# Designing a minibinder against a Microbacterium DUF2087 domain-containing protein

Target, the DUF2087 domain-containing protein from Microbacterium: MSENSWRGIVAALADDRAREVYAHLVLGDSIDMALAPLSPGRRRRVLDTLQSARLVAPIDGGWRVEAEVFRSALAAVPSAVRPAGVDRFFANGRLTVYPSRAADREAVLAHIAERLMTPGRTVTETEVTEKLAVMVDDPVSMRRHLVDAGLLVRSRDGRVYRLAP

Starting binder: DKHEEIVDFLKSFIIDLIEVLEYLDENDLTSNPKLVDDLSEEVRIQLADLAEFAQQADDMTEEEFQAAIAEIKASMEEVKERFMQ

Folding the sequences together gives this model.
Amino acid sequence: MSENSWRGIVAALADDRAREVYAHLVLGDSIDMALAPLSPGRRRRVLDTLQSARLVAPIDGGWRVEAEVFRSALAAVPSAVRPAGVDRFFANGRLTVYPSRAADREAVLAHIAERLMTPGRTVTETEVTEKLAVMVDDPVSMRRHLVDAGLLVRSRDGRVYRLAP
Amino acid sequence: DKHEEIVDFLKSFIIDLIEVLEYLDENDLTSNPKLVDDLSEEVRIQLADLAEFAQQADDMTEEEFQAAIAEIKASMEEVKERFMQ
Repeated sequence: MSENSWRGIVAALADDRAREVYAHLVLGDSIDMALAPLSPGRRRRVLDTLQSARLVAPIDGGWRVEAEVFRSALAAVPSAVRPAGVDRFFANGRLTVYPSRAADREAVLAHIAERLMTPGRTVTETEVTEKLAVMVDDPVSMRRHLVDAGLLVRSRDGRVYRLAP
Repeated sequence: DKHEEIVDFLKSFIIDLIEVLEYLDENDLTSNPKLVDDLSEEVRIQLADLAEFAQQADDMTEEEFQAAIAEIKASMEEVKERFMQ
């Protein structure tokens, strides 16, 4: 059950000392540099805290960050090469992640728009929502994103949509 | 100097992540496996990008460095908005 692992991560990283040590390790700093401000007893407690949360693991000569604690996708990642570009945000033709970076969002929106309908066609709000529901979990929000991005144009009376020219 | 600035920035990102996780827990959303998977993948991407940025920072001009920091900060704020509706 992943519910408890997230609570454990929060508890570990809410500790100011553990958070600072973790940040250093993420950036590739040596364990000695990361632990330098701490007394020997606190070093052990901080490492135990981070290790118990599965944020770090001991290795020969040091400690490493366990990126897998955040990754749900090990079971969902296909054995094939991972898609590049905009395709990395899709699985089976459906959007799995709405990107946080603006350039990635623009690519995703363009990708959806070019698959949505034939240019020059006008469709109803119901039709566009049905078409988007094939590709996304929240077609109402996606429709708004496409309009805001200038890729989809809503008629003045709000009843029909078409791709922007 | 740049390295210490990135360390401080990552500490701030982690505090924001804690806020997102507490929000999801308070709203009973942590049992949604897709939402948790999406957030986990976003965190992995952000941490990898910061680690790579830290390796490249000394080769940047101050203008390039500050622009990259600003872009990463904006991306992280958008993560907060996306998951804390």

All structures and outcomes here were computed, not measured, with each effect judged by comparing predicted interfaces.

## Along the binder's first and second helices

The first round put tryptophan in place of the binder's His3, which was predicted to be very harmful. In the first helix, histidine had rested against target Leu27 and Asp29 and hydrogen-bonded to the aspartate. The variant could not be placed reliably on the target, perhaps because the larger ring could neither fit nor keep that bond.

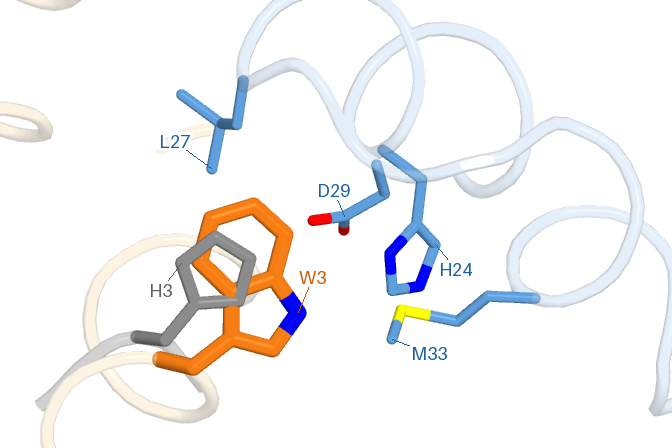
Tryptophan in place of His3, overlaid on the earlier pose near target Leu27 and Asp29, with the old side chain gray, the new one orange and target residues blue. Only one of the repeated predictions is pictured each time, with dashes for its possible hydrogen bonds; the description keeps to bonds found in a majority of the models.

With asparagine in place of Arg44, in the second helix, the design was more likely to bind, by the model. Arginine had found no lasting partner, whereas the short amide hydrogen-bonded to the backbone of target Ala67. That bond may explain the gain, though the binder also shifted. This variant became the parent sequence, the base for further mutations.

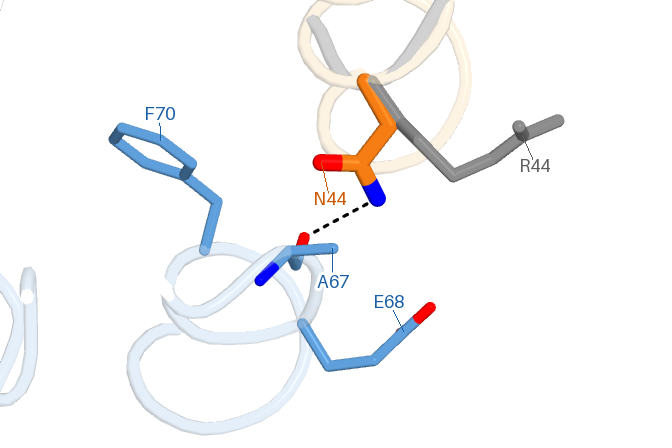
Asparagine in place of Arg44, shown in the new pose with target Ala67, Glu68 and Phe70.

Glutamate in place of Ile18 was expected to hurt badly. This first-helix isoleucine had lain against target Val10 and Leu13, and without it no dependable complex emerged. Burying a charge against such nonpolar side chains was probably too costly, and Ile18 stayed.

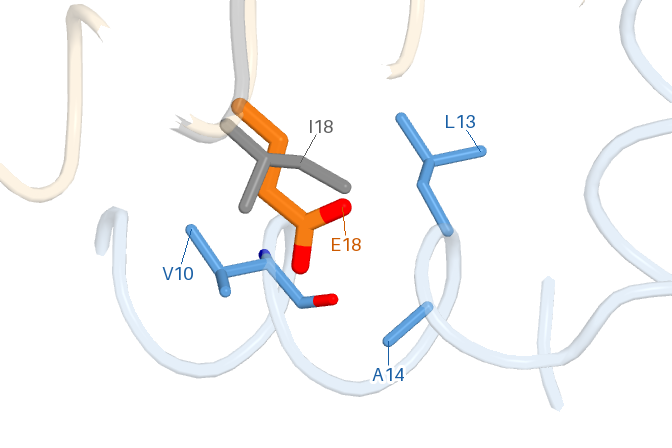
Glutamate in place of Ile18, overlaid on the earlier pose beside target Val10, Leu13 and Ala14.

Glycine in place of Ala54 was predicted to be harmful and was dropped. Alanine's methyl group had reached from the second helix to target Leu27; glycine held no contact, and the binder moved. Glycine's tendency to loosen helices may have added to the loss.

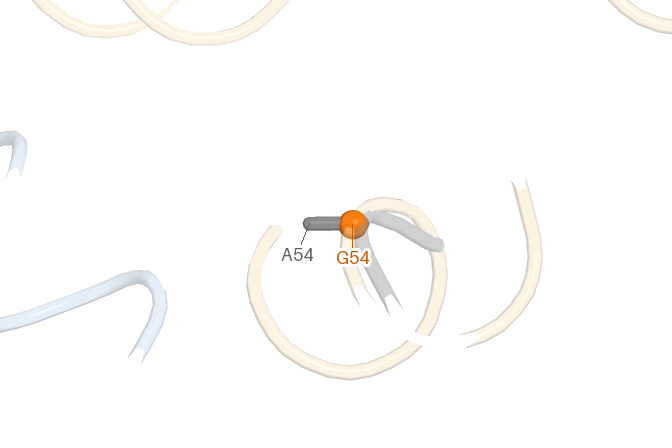
Glycine in place of Ala54, shown in the new pose with no target residue close enough to draw.

## The nonpolar face of the second helix

Phenylalanine in place of Leu39 was expected to help, and it joined the parent sequence. Leucine had only grazed target Leu74, while the ring settled against it, probably thanks to its longer reach. Elsewhere, binder Ser40 gained a hydrogen bond to the backbone of target Arg71, and binder Leu17 lost touch with target Phe70.

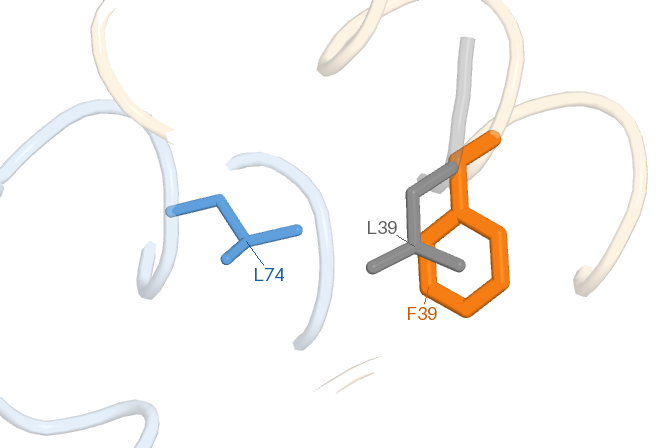
Phenylalanine in place of Leu39, beside target Leu74.

The next round, phenylalanine in place of Leu47, was predicted to be helpful and was carried forward. Leucine had met only target Val26, but the ring covered Tyr22 as well, suggesting room for a broader nonpolar surface. Binder Phe39, Asn44 and Ala51 picked up contacts with target Phe70, Ala67 and Leu27, respectively. Meanwhile, the binder's Ser40 lost its hydrogen bond and its Ala54 left target Leu27.

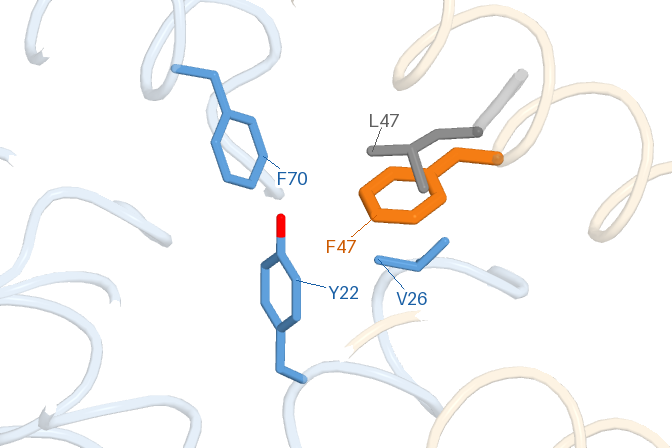
Phenylalanine in place of Leu47, with target Tyr22, Val26 and Phe70.

## The C-terminal tail and the charged positions

Asparagine in place of Gln85, the binder's last residue, was predicted to be harmless but no improvement, so it was not kept. Glutamine had no regular partner, and asparagine merely brushed target Ser100 and Arg101 in a shifted pose, apparently too lightly to matter.

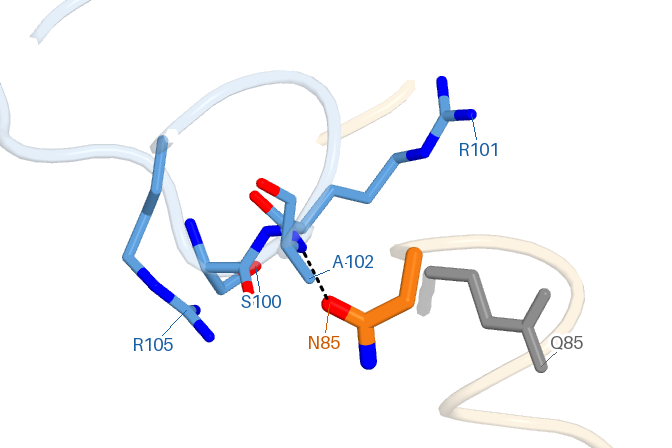
Asparagine in place of Gln85, near target Ser100, Arg101, Ala102 and Arg105.

Tyrosine in place of Lys11 left the design far less likely to bind, by the model, and lysine was retained. From the first helix, it had lain along target Arg19 and Glu20 and formed a salt bridge with the glutamate. The variant had no trustworthy docked position, plausibly because a rigid, neutral ring could supply neither the charge nor the flexibility.

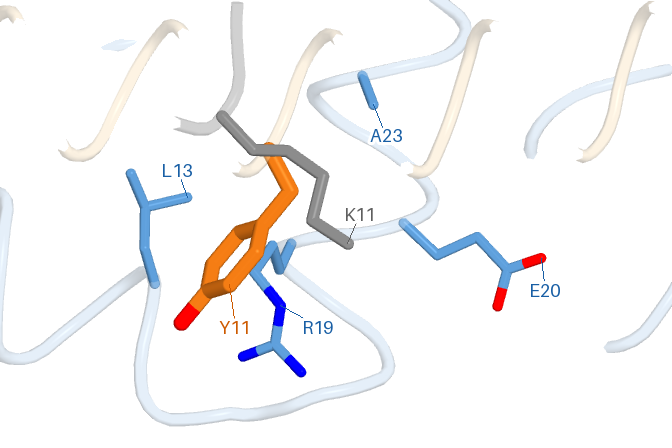
Tyrosine in place of Lys11, overlaid on the earlier pose near target Arg19 and Glu20.

Lysine in place of Met84 was expected neither to help nor to hurt. Neither side chain engaged the target consistently from the tail, so the new charge seemingly had nothing to act on. The parent sequence was unchanged.

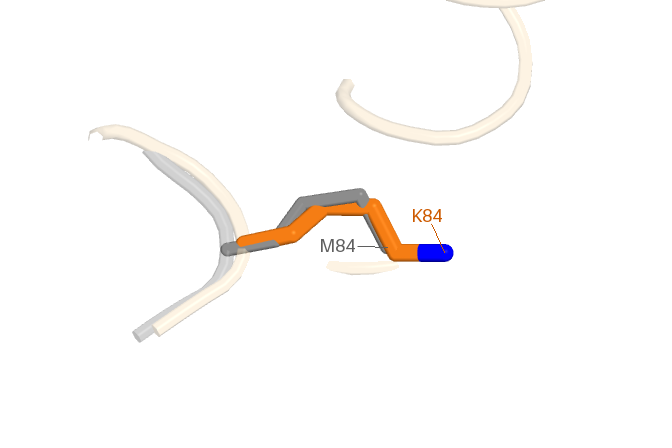
Lysine in place of Met84, shown in the new pose with no target residue close enough to draw.

Phenylalanine in place of Gln85 made no real predicted difference and was set aside. The binder shifted, but the ring, like glutamine, found no stable contact. Nonpolar bulk appeared to be of little use without a surface to rest on.

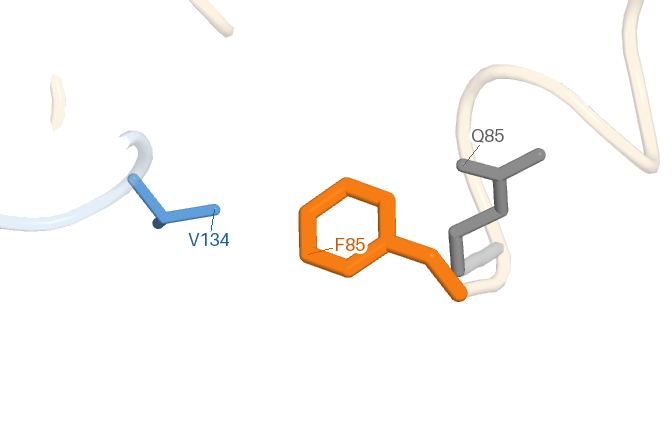
Phenylalanine in place of Gln85, shown in the new pose near target Val134.

With aspartate in place of Glu41, the design was about as likely to bind, by the model, and glutamate stayed. It had only skimmed target Arg71 from the second helix, whereas aspartate formed a salt bridge with it. The added pairing brought no clear benefit, perhaps because water competes well for surface charges.

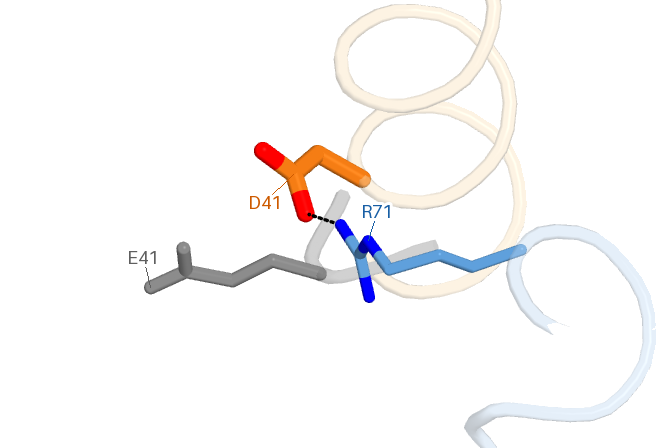
Aspartate in place of Glu41, beside target Arg71.

## The length of the first helix

Leucine in place of Asp25 was predicted to be helpful and entered the parent sequence. Near the end of the helix, aspartate had touched target Trp6 and formed a salt bridge with Arg7. Leucine gave up that bridge but nestled among target Trp6, Leu74 and Val77, and covering this nonpolar cluster was probably worth more. Binder Lys11 also gained a backbone hydrogen bond with target Arg19, while binder Leu21 and Phe39 lost their contacts with target Val10 and Phe70, respectively.

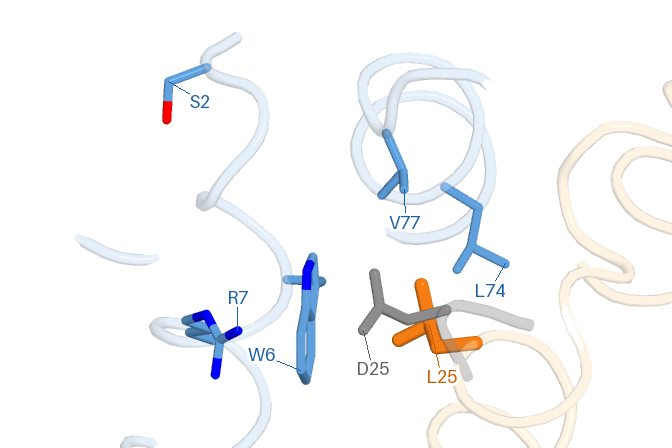
Leucine in place of Asp25, with target Trp6, Arg7, Leu74 and Val77.

Leucine in place of Ile14 was predicted to be harmless, without enough gain to be adopted. It kept isoleucine's contacts with target Arg19, Tyr22 and Ala23 but missed Leu13. Other changes were mixed: binder Ile18 reached target Ala14, for instance, while binder Glu4 drew near the like-charged target Glu20. The site seemed to accept either branching pattern.

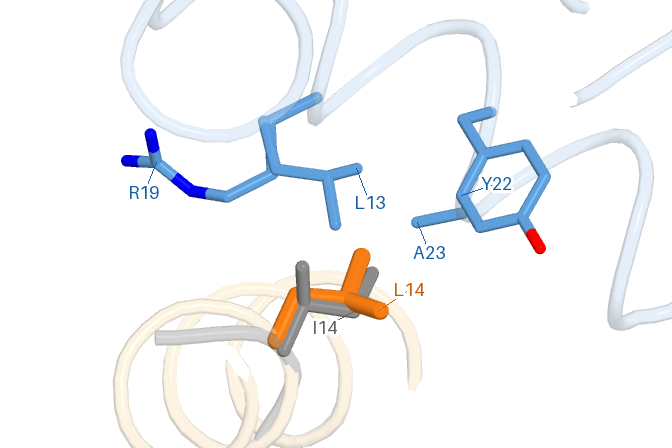
Leucine in place of Ile14, among target Leu13, Arg19, Tyr22 and Ala23.

Glycine in place of Leu10 was expected to hurt severely and was discarded. Leucine had spanned target Ala23, Val26 and Leu27, whereas glycine scarcely reached Ala23, probably leaving a hole and a floppier helix. Binder His3, Lys11 and Leu21 also lost interactions, and new contacts from binder Leu17 and Phe47 did not make up the deficit.

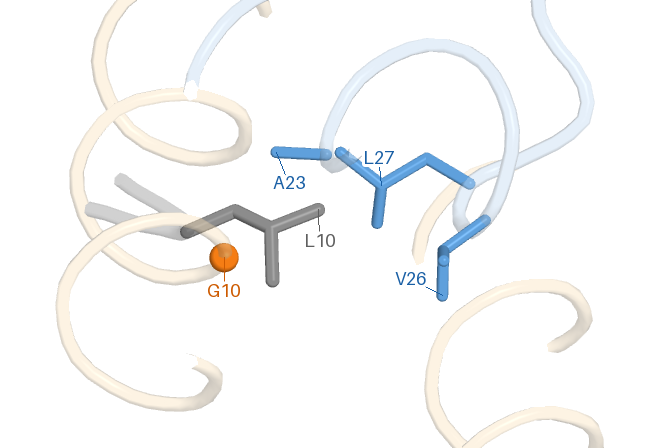
Glycine in place of Leu10, facing target Ala23, Val26 and Leu27.

## The second helix and the loop before it

Valine in place of Phe47 was predicted to be very harmful, so the ring stayed. Valine lost target Tyr22 and hardly met Val26. Binder Leu21 also came away from target Trp6 and Phe70, and binder Val36 from target Arg71. Together with the earlier leucine, this suggested that the position needed enough bulk to span Tyr22 and Val26.

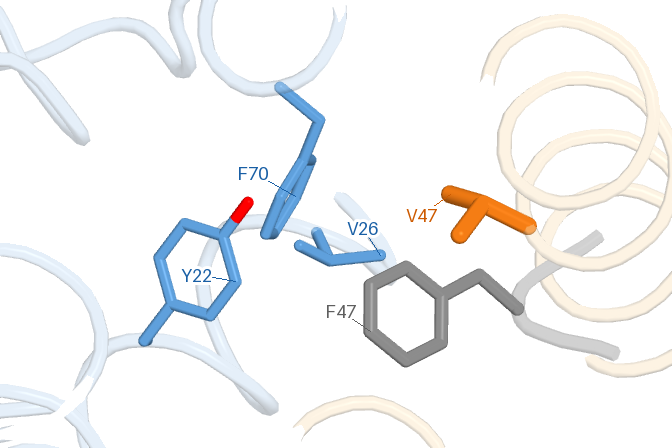
Valine in place of Phe47, with target Tyr22, Val26 and Phe70.

Glutamate in place of Ser40 made the design less likely to bind, by the model, and was not retained. Serine had simply leaned on target Arg71. Glutamate touched target Glu68, Phe70 and Arg71 and hydrogen-bonded to the backbone of the latter two. However, binder Thr30 and Phe39 lost target Leu74, and binder Asn44 stopped resting on target Ala67. The longer side chain may have won its own contacts by displacing those of its neighbors.

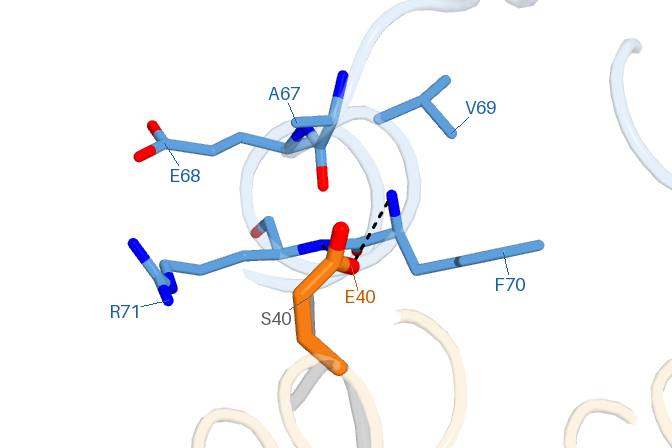
Glutamate in place of Ser40, shown in the new pose with target Glu68, Phe70 and Arg71.

Serine in place of Asp28 was predicted to be neutral, leaving the parent sequence as it was. In the loop between the helices, aspartate had formed a salt bridge with target Arg82, which serine only just reached. That pairing seemed to contribute little.

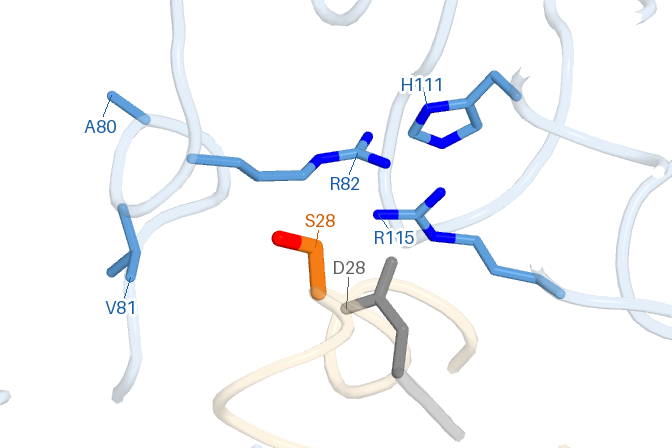
Serine in place of Asp28, near target Ala80, Val81 and Arg82.

Tyrosine in place of Phe47 was expected to make little difference and was not taken up. It preserved the contacts with target Tyr22 and Val26 and added a hydrogen bond to Tyr22, while binder Phe39 regained target Phe70. The ring probably did the useful work, with the hydroxyl's bond roughly repaying the cost of shedding water.

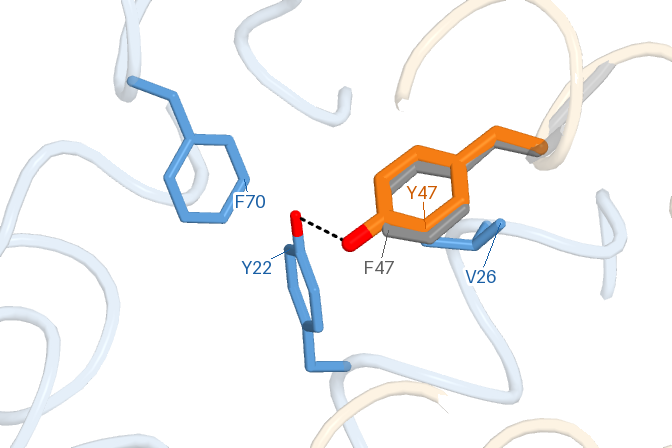
Tyrosine in place of Phe47, shown in the new pose with target Tyr22, Val26 and Phe70.

## The interface as a whole

The best design combined leucine in place of Asp25, phenylalanine in place of both Leu39 and Leu47, and asparagine in place of Arg44. Its interface was modelled with confidence, and it was predicted to be far more likely to bind than the starting design.

Final binder: DKHEEIVDFLKSFIIDLIEVLEYLLENDLTSNPKLVDDFSEEVNIQFADLAEFAQQADDMTEEEFQAAIAEIKASMEEVKERFMQ

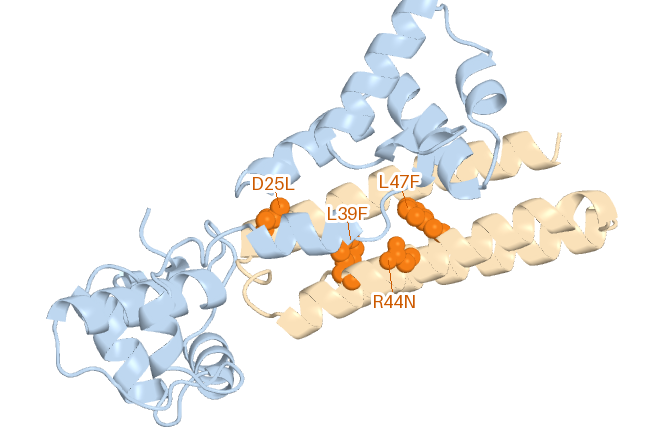
The final complex, with the target pale blue, the binder pale orange and side chains that differ from the start as orange spheres.

The predictions favored a broad nonpolar face on the binder. On the first helix, that meant Leu10 against target Ala23, Val26 and Leu27; isoleucine or leucine at 14; Ile18 against target Val10 and Leu13; and Leu25 among target Trp6, Leu74 and Val77. On the second, it meant Phe39 against target Leu74 and phenylalanine or tyrosine at 47 across target Tyr22 and Val26.

The favored polar residues were binder His3 by target Asp29, Lys11 by target Glu20, and Asn44 by the backbone of target Ala67. Salt bridges from binder positions 28 and 41 seemed optional, and the tail mutations mattered little.

In the binder, the predictions argued against large aromatics at 3 and 11, glycine at 10 and 54, a negative charge at 18, a long acidic side chain at 40, and one as small as valine at 47.